Student: What is the target, and where does the binder sit?

Tutor: It is DmpM, the stimulatory component of a Pseudomonas phenol 2-monooxygenase. Our nanobody is modelled against an exposed strand and a neighbouring helix, with acidic residues nearby. Structures and binding effects alike are computed rather than measured.

Student: Here is the target sequence: SSLVYIAFQDNDNARYVVEAIIQDNPHAVVQHHPAMIRIEAEKRLEIRRETVEENLGRAWDVQEMLVDVITIGGNVDEDDDRFVLEWKN

And the starting nanobody: ELQLVESGGGLVQAGGSLTVSCAASGRPLSDYISGWSRQAPGKERELVAVIKVSGRTKYADTVKGRFTISRDNAKNTLYLQMNSLKPEDTAMYYCAALGIDDHVTLYWGQGTQVTVSG

Numbering is sequential along each chain, with no antibody scheme. True or false: Arg56→Tyr/His103→Tyr in the binder would favor binding.

Tutor: False; it is predicted to disfavor binding. In the starting design, Arg56 in CDR2 forms a salt bridge with target Asp80, while His103 in CDR3 hydrogen-bonds to target Tyr5 and rests against it and Trp87. This candidate has no reliable pose, and alone it cannot tell us which substitution is responsible.

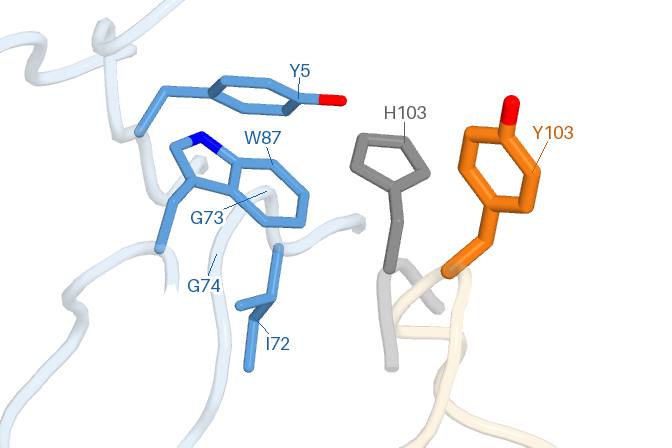
His103→Tyr, with the old side chain gray, the new one orange, and target residues including Tyr5 and Trp87 blue. Throughout, dashed lines are the polar contacts of just the one model drawn; a bond that most other predictions lack is treated as absent in the text.

Student: Does His103→Tyr alone impair binding?

Tutor: Yes, predicted binding is impaired, even with Arg56 intact. The pose is again uncertain, but perhaps the larger tyrosine cannot reproduce histidine's fit and hydrogen bond beside the target's two aromatic rings. The starting design remains the incumbent, our best so far.

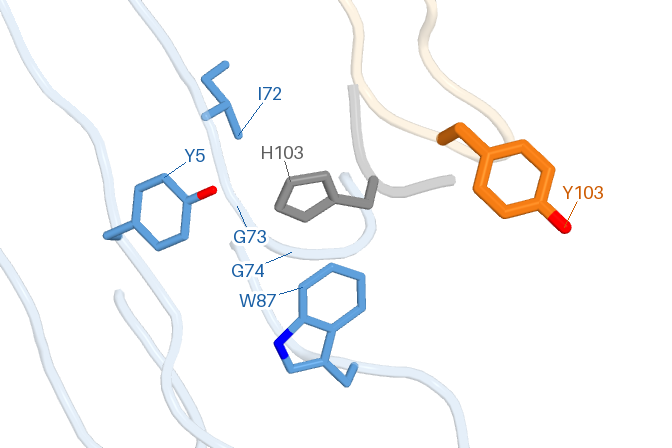
His103→Tyr near target Tyr5, Ile72 and Trp87.

Student: Quick check on Lys52→Arg: gain, loss, or wash?

Tutor: A predicted loss. Lys52 in CDR2 lies against target Gln63 and forms salt bridges with Glu78 and Asp80. Arginine keeps the charge yet yields no dependable pose, suggesting that its broader tip fits less well.

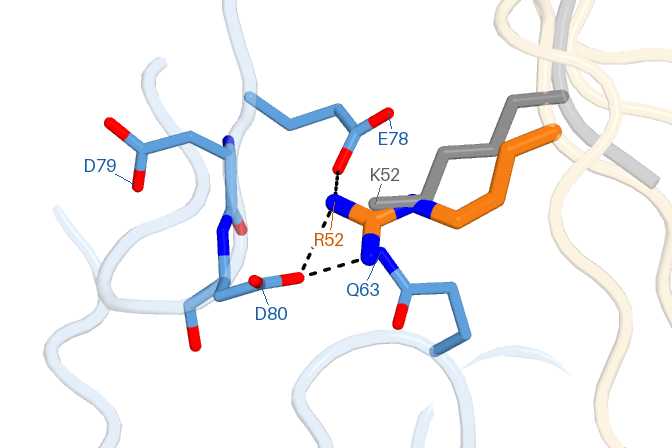
Lys52→Arg near target Gln63, Glu78 and Asp80.

Student: Does Val104→Ala weaken or strengthen the association?

Tutor: Neither, by prediction, so the incumbent stays. Like valine, alanine contacts target Ile72, and it adds a backbone hydrogen bond with Gly74. Elsewhere, binder Ile33 reaches target Glu78, and binder Glu44 bonds to target Asn11 but nears the like-charged Asp68. Binder Leu47 loses target Val67, and binder His103 loses target Tyr5. These changes may cancel out.

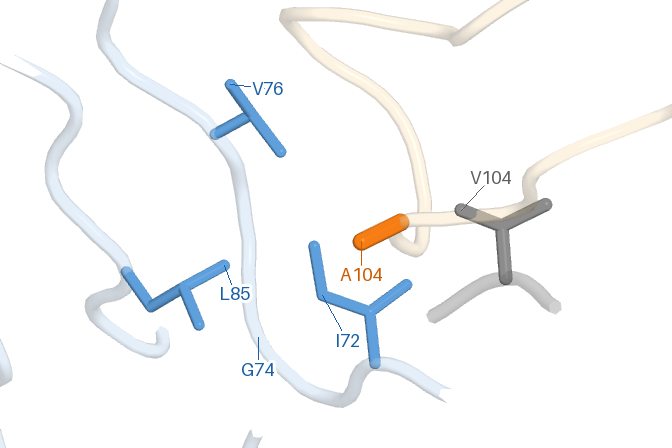
Val104→Ala near target Ile72, Gly74 and Val76.

Student: True or false: relative to the incumbent, Val104→Ala/Leu106→Thr would favor binding.

Tutor: True, as modelled, and both substitutions carry forward. Leu106 only grazes target Leu66, Val69 and Ile70. Thr106 hydrogen-bonds to the backbone of Val69 and pairs backbone to backbone with Ile70, while the backbone of binder Ala104 bonds to target Thr71 and Ile72. Since Ala104 alone is neutral, threonine seems to make the difference, possibly with alanine's help. It suits extended strands and may help CDR3 line up along the target's.

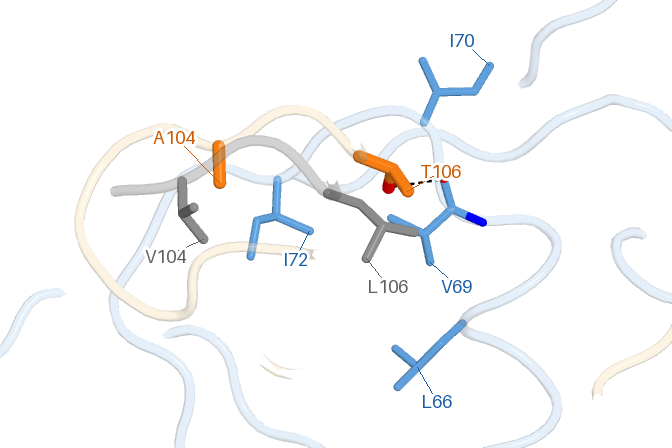
Val104→Ala/Leu106→Thr near target Leu66, Val69, Ile70 and Ile72.

Student: Does Thr105→Arg impair binding?

Tutor: Yes, the predicted loss is large. Thr105 only brushes target Ile70 and Thr71, and the arginine candidate cannot be placed reliably, so contacts offer little explanation. A long, charged side chain might disturb the strand pairing on either side.

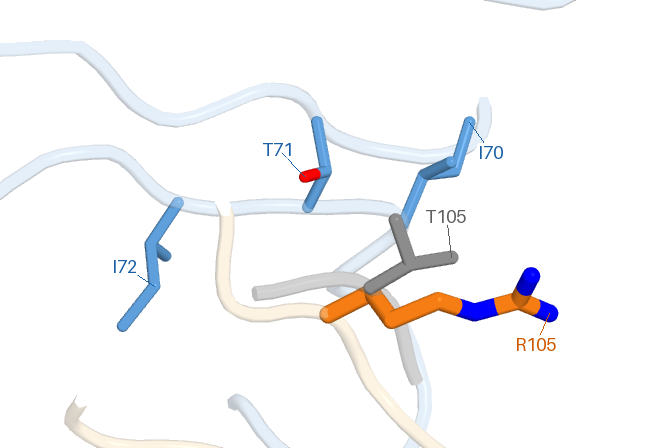
Thr105→Arg near target Ile70, Thr71 and Ile72.

Student: Is Asp101→Ser a gain, a loss, or a wash?

Tutor: A computed gain, and Ser101 joins the incumbent. The contacts do not explain it: aspartate hydrogen-bonds to target Asn75, whereas serine merely skims Gly74 and Asn75, and binder Lys58 loses its salt bridge with target Asp61. Shedding a negative charge may help against this acidic target.

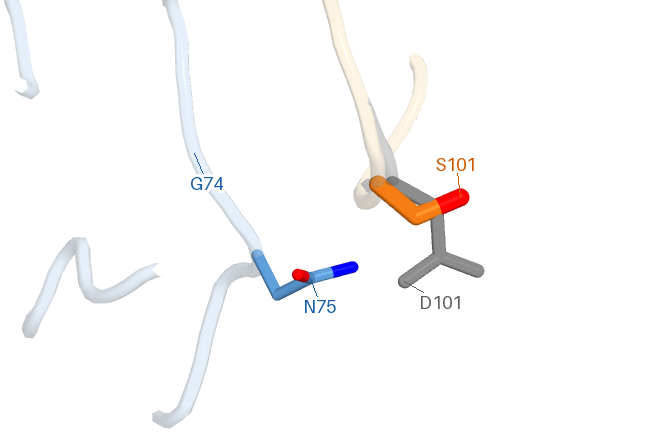
Asp101→Ser near target Gly74 and Asn75.

Student: Does Lys52→Tyr/Leu98→Ile weaken or strengthen the association?

Tutor: It is predicted to weaken it greatly. In the incumbent, Lys52 touches target Gln63 and pairs with Glu78, while binder Leu98 nestles against target Val69 and Ile72. Tyrosine removes the charge, and isoleucine branches closer to the backbone. Either could hurt, and there is no trustworthy pose to consult.

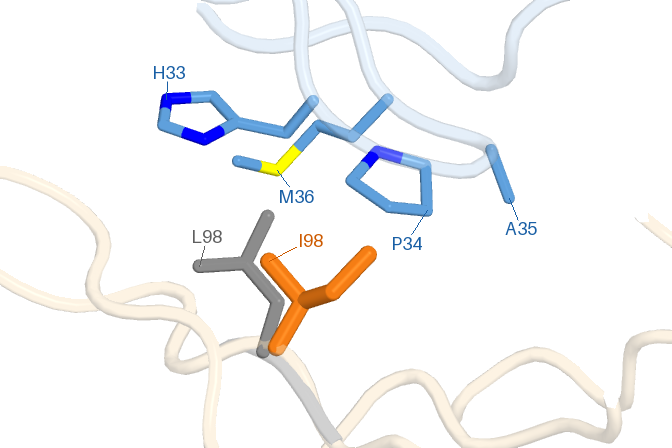
Leu98→Ile, with the old binder laid onto the new pose, near target His33, Pro34, Ala35 and Met36.

Student: True or false: Thr105→Trp/Thr106→Gln would favor binding.

Tutor: False; it is expected to disfavor binding strongly. Thr105 makes little contact, but Thr106 bonds to the target backbone at Val69 and Ile70. Glutamine may be too long to replace that hydroxyl, though tryptophan could also contribute. The new contacts are too uncertain to read.

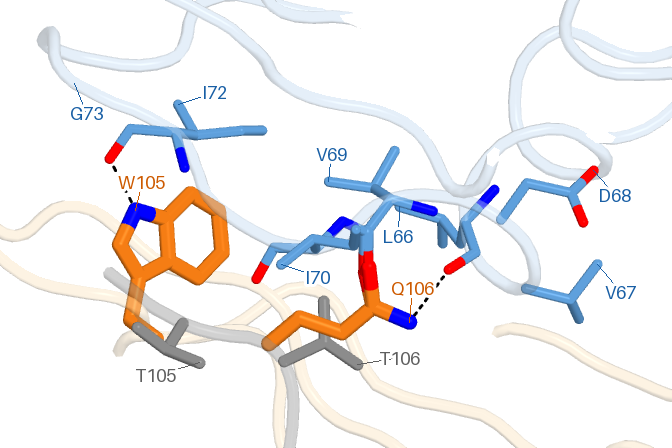
Thr105→Trp/Thr106→Gln near target Leu66, Val69, Ile70 and Ile72.

Student: With Ser101 now in place, does Thr105→Arg impair binding?

Tutor: Yes, predicted binding again falls sharply. Threonine's light touch on target Ile70 and Thr71 gives way to an unresolved pose, so the penalty appears with either residue at binder position 101.

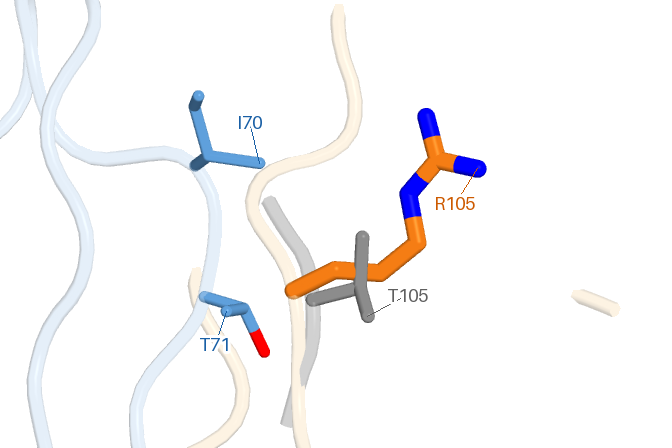
Thr105→Arg beside target Ile70 and Thr71.

Student: And Thr105→Tyr: gain, loss, or wash?

Tutor: A predicted wash, so threonine stays. Tyrosine makes fuller contact with target Thr71, and binder Glu44 moves away from the target's like-charged Asp12. However, binder Lys52 and Ala104 lose their packing against target Gln63 and Ile72, respectively. Since a large ring is tolerated, arginine's problem is probably more than bulk, perhaps its charge.

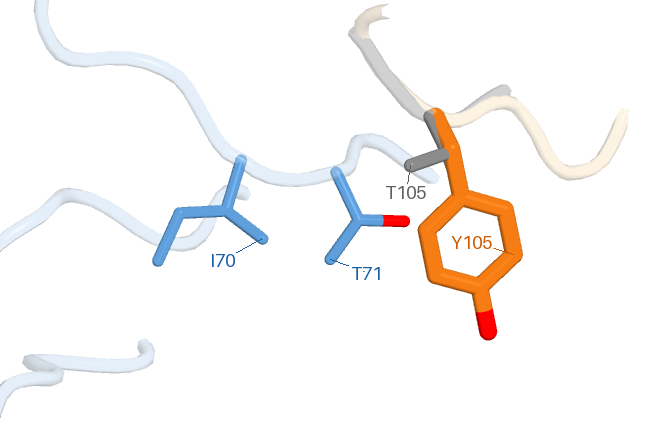
Thr105→Tyr near target Ile70 and Thr71.

Student: Does Asp102→Gly weaken or strengthen the association?

Tutor: It greatly strengthens the modelled association, and this candidate becomes the incumbent. Glycine keeps aspartate's backbone hydrogen bond with target Gly74 and adds one from its backbone to Asn75. Its flexibility may let CDR3 turn more comfortably, and removing another negative charge may ease repulsion.

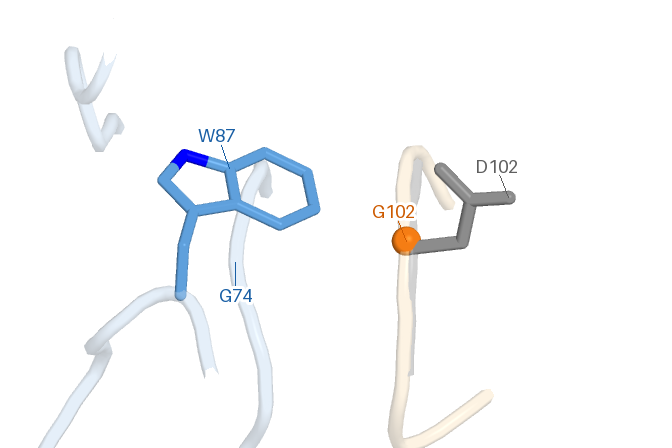
Asp102→Gly near target Gly74 and Trp87.

Student: True or false: Lys58→Tyr/Ile100→Gln would favor binding.

Tutor: False; computed binding is weaker. Tyr58 keeps contact with target Gln63 but trades the Asp80 salt bridge for packing and a hydrogen bond with Asp61. Binder Gln100 retains isoleucine's backbone bond and packing with target Val76. Binder Ile33 and Ser101 gain contacts, while Lys52 loses packing against target Glu78 and binder Gly102 loses its bond to target Asn75. The missing salt bridge is a plausible cause, but neither substitution is isolated.

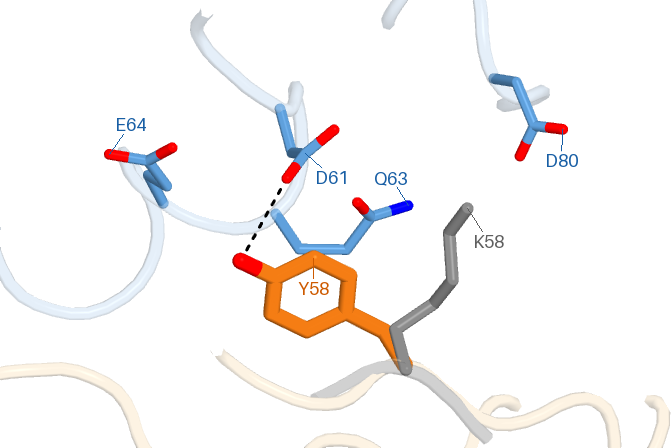
Lys58→Tyr near target Asp61, Gln63, Glu64 and Asp80.

Student: Does Gly99→Phe impair binding?

Tutor: Slightly, by prediction, so glycine stays. Like glycine, phenylalanine hardly reaches target Ile72. Binder Ile33, Arg45 and Ser101 gain contacts, but Lys52 loses packing against target Glu78, and binder Gly102 and Ala104 lose backbone bonds to target Asn75 and Thr71. The ring may shift the loop while adding little itself.

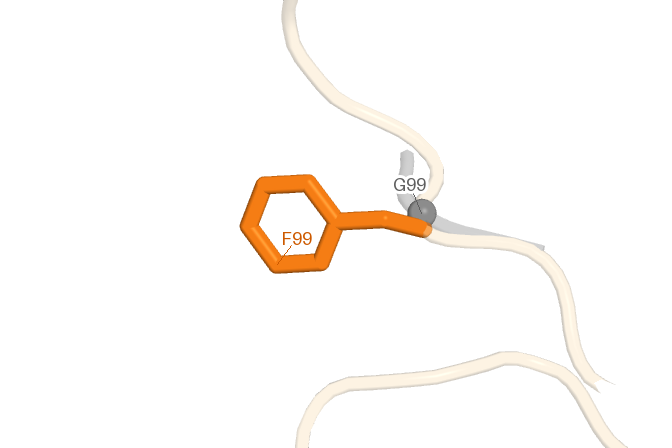
Gly99→Phe, with no target residue close enough to be drawn.

Student: Which candidate ranks best overall?

Tutor: The one carrying Asp101→Ser/Asp102→Gly/Val104→Ala/Leu106→Thr. It is predicted to bind far better than the start, with a confidently modelled interface.

Its sequence is: ELQLVESGGGLVQAGGSLTVSCAASGRPLSDYISGWSRQAPGKERELVAVIKVSGRTKYADTVKGRFTISRDNAKNTLYLQMNSLKPEDTAMYYCAALGISGHATTYWGQGTQVTVSG

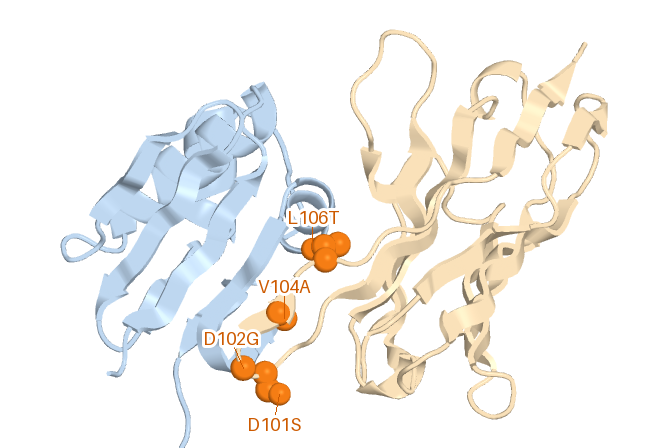
The final complex, with the target pale blue, the binder pale orange, and side chains that differ from the start as orange spheres.

Student: So what does this target want from a binder?

Tutor: The predictions favor a CDR3 whose backbone pairs with target Ile70, Ile72, Gly74 and Val76. Small residues suit that stretch of the binder: serine at 101 and glycine at 102 in place of aspartates, and threonine at 106 alongside alanine at 104. Binder Leu98 and Ile100 supply hydrophobic contact with target Ile72 and Val76, and binder His103 meets target Tyr5 and Trp87.

In CDR2, they favor keeping Lys52, Arg56 and Lys58 positive opposite target Glu78 and Asp80, though the evidence for 56 and 58 comes only from paired substitutions. Binder Leu47, Val50 and Trp108, never varied here, cover the target helix around Gln63 and Val67.

They disfavor arginine at binder positions 52 and 105, tyrosine at 103 and, mildly, phenylalanine at 99. None of the larger side chains tried brings a predicted gain.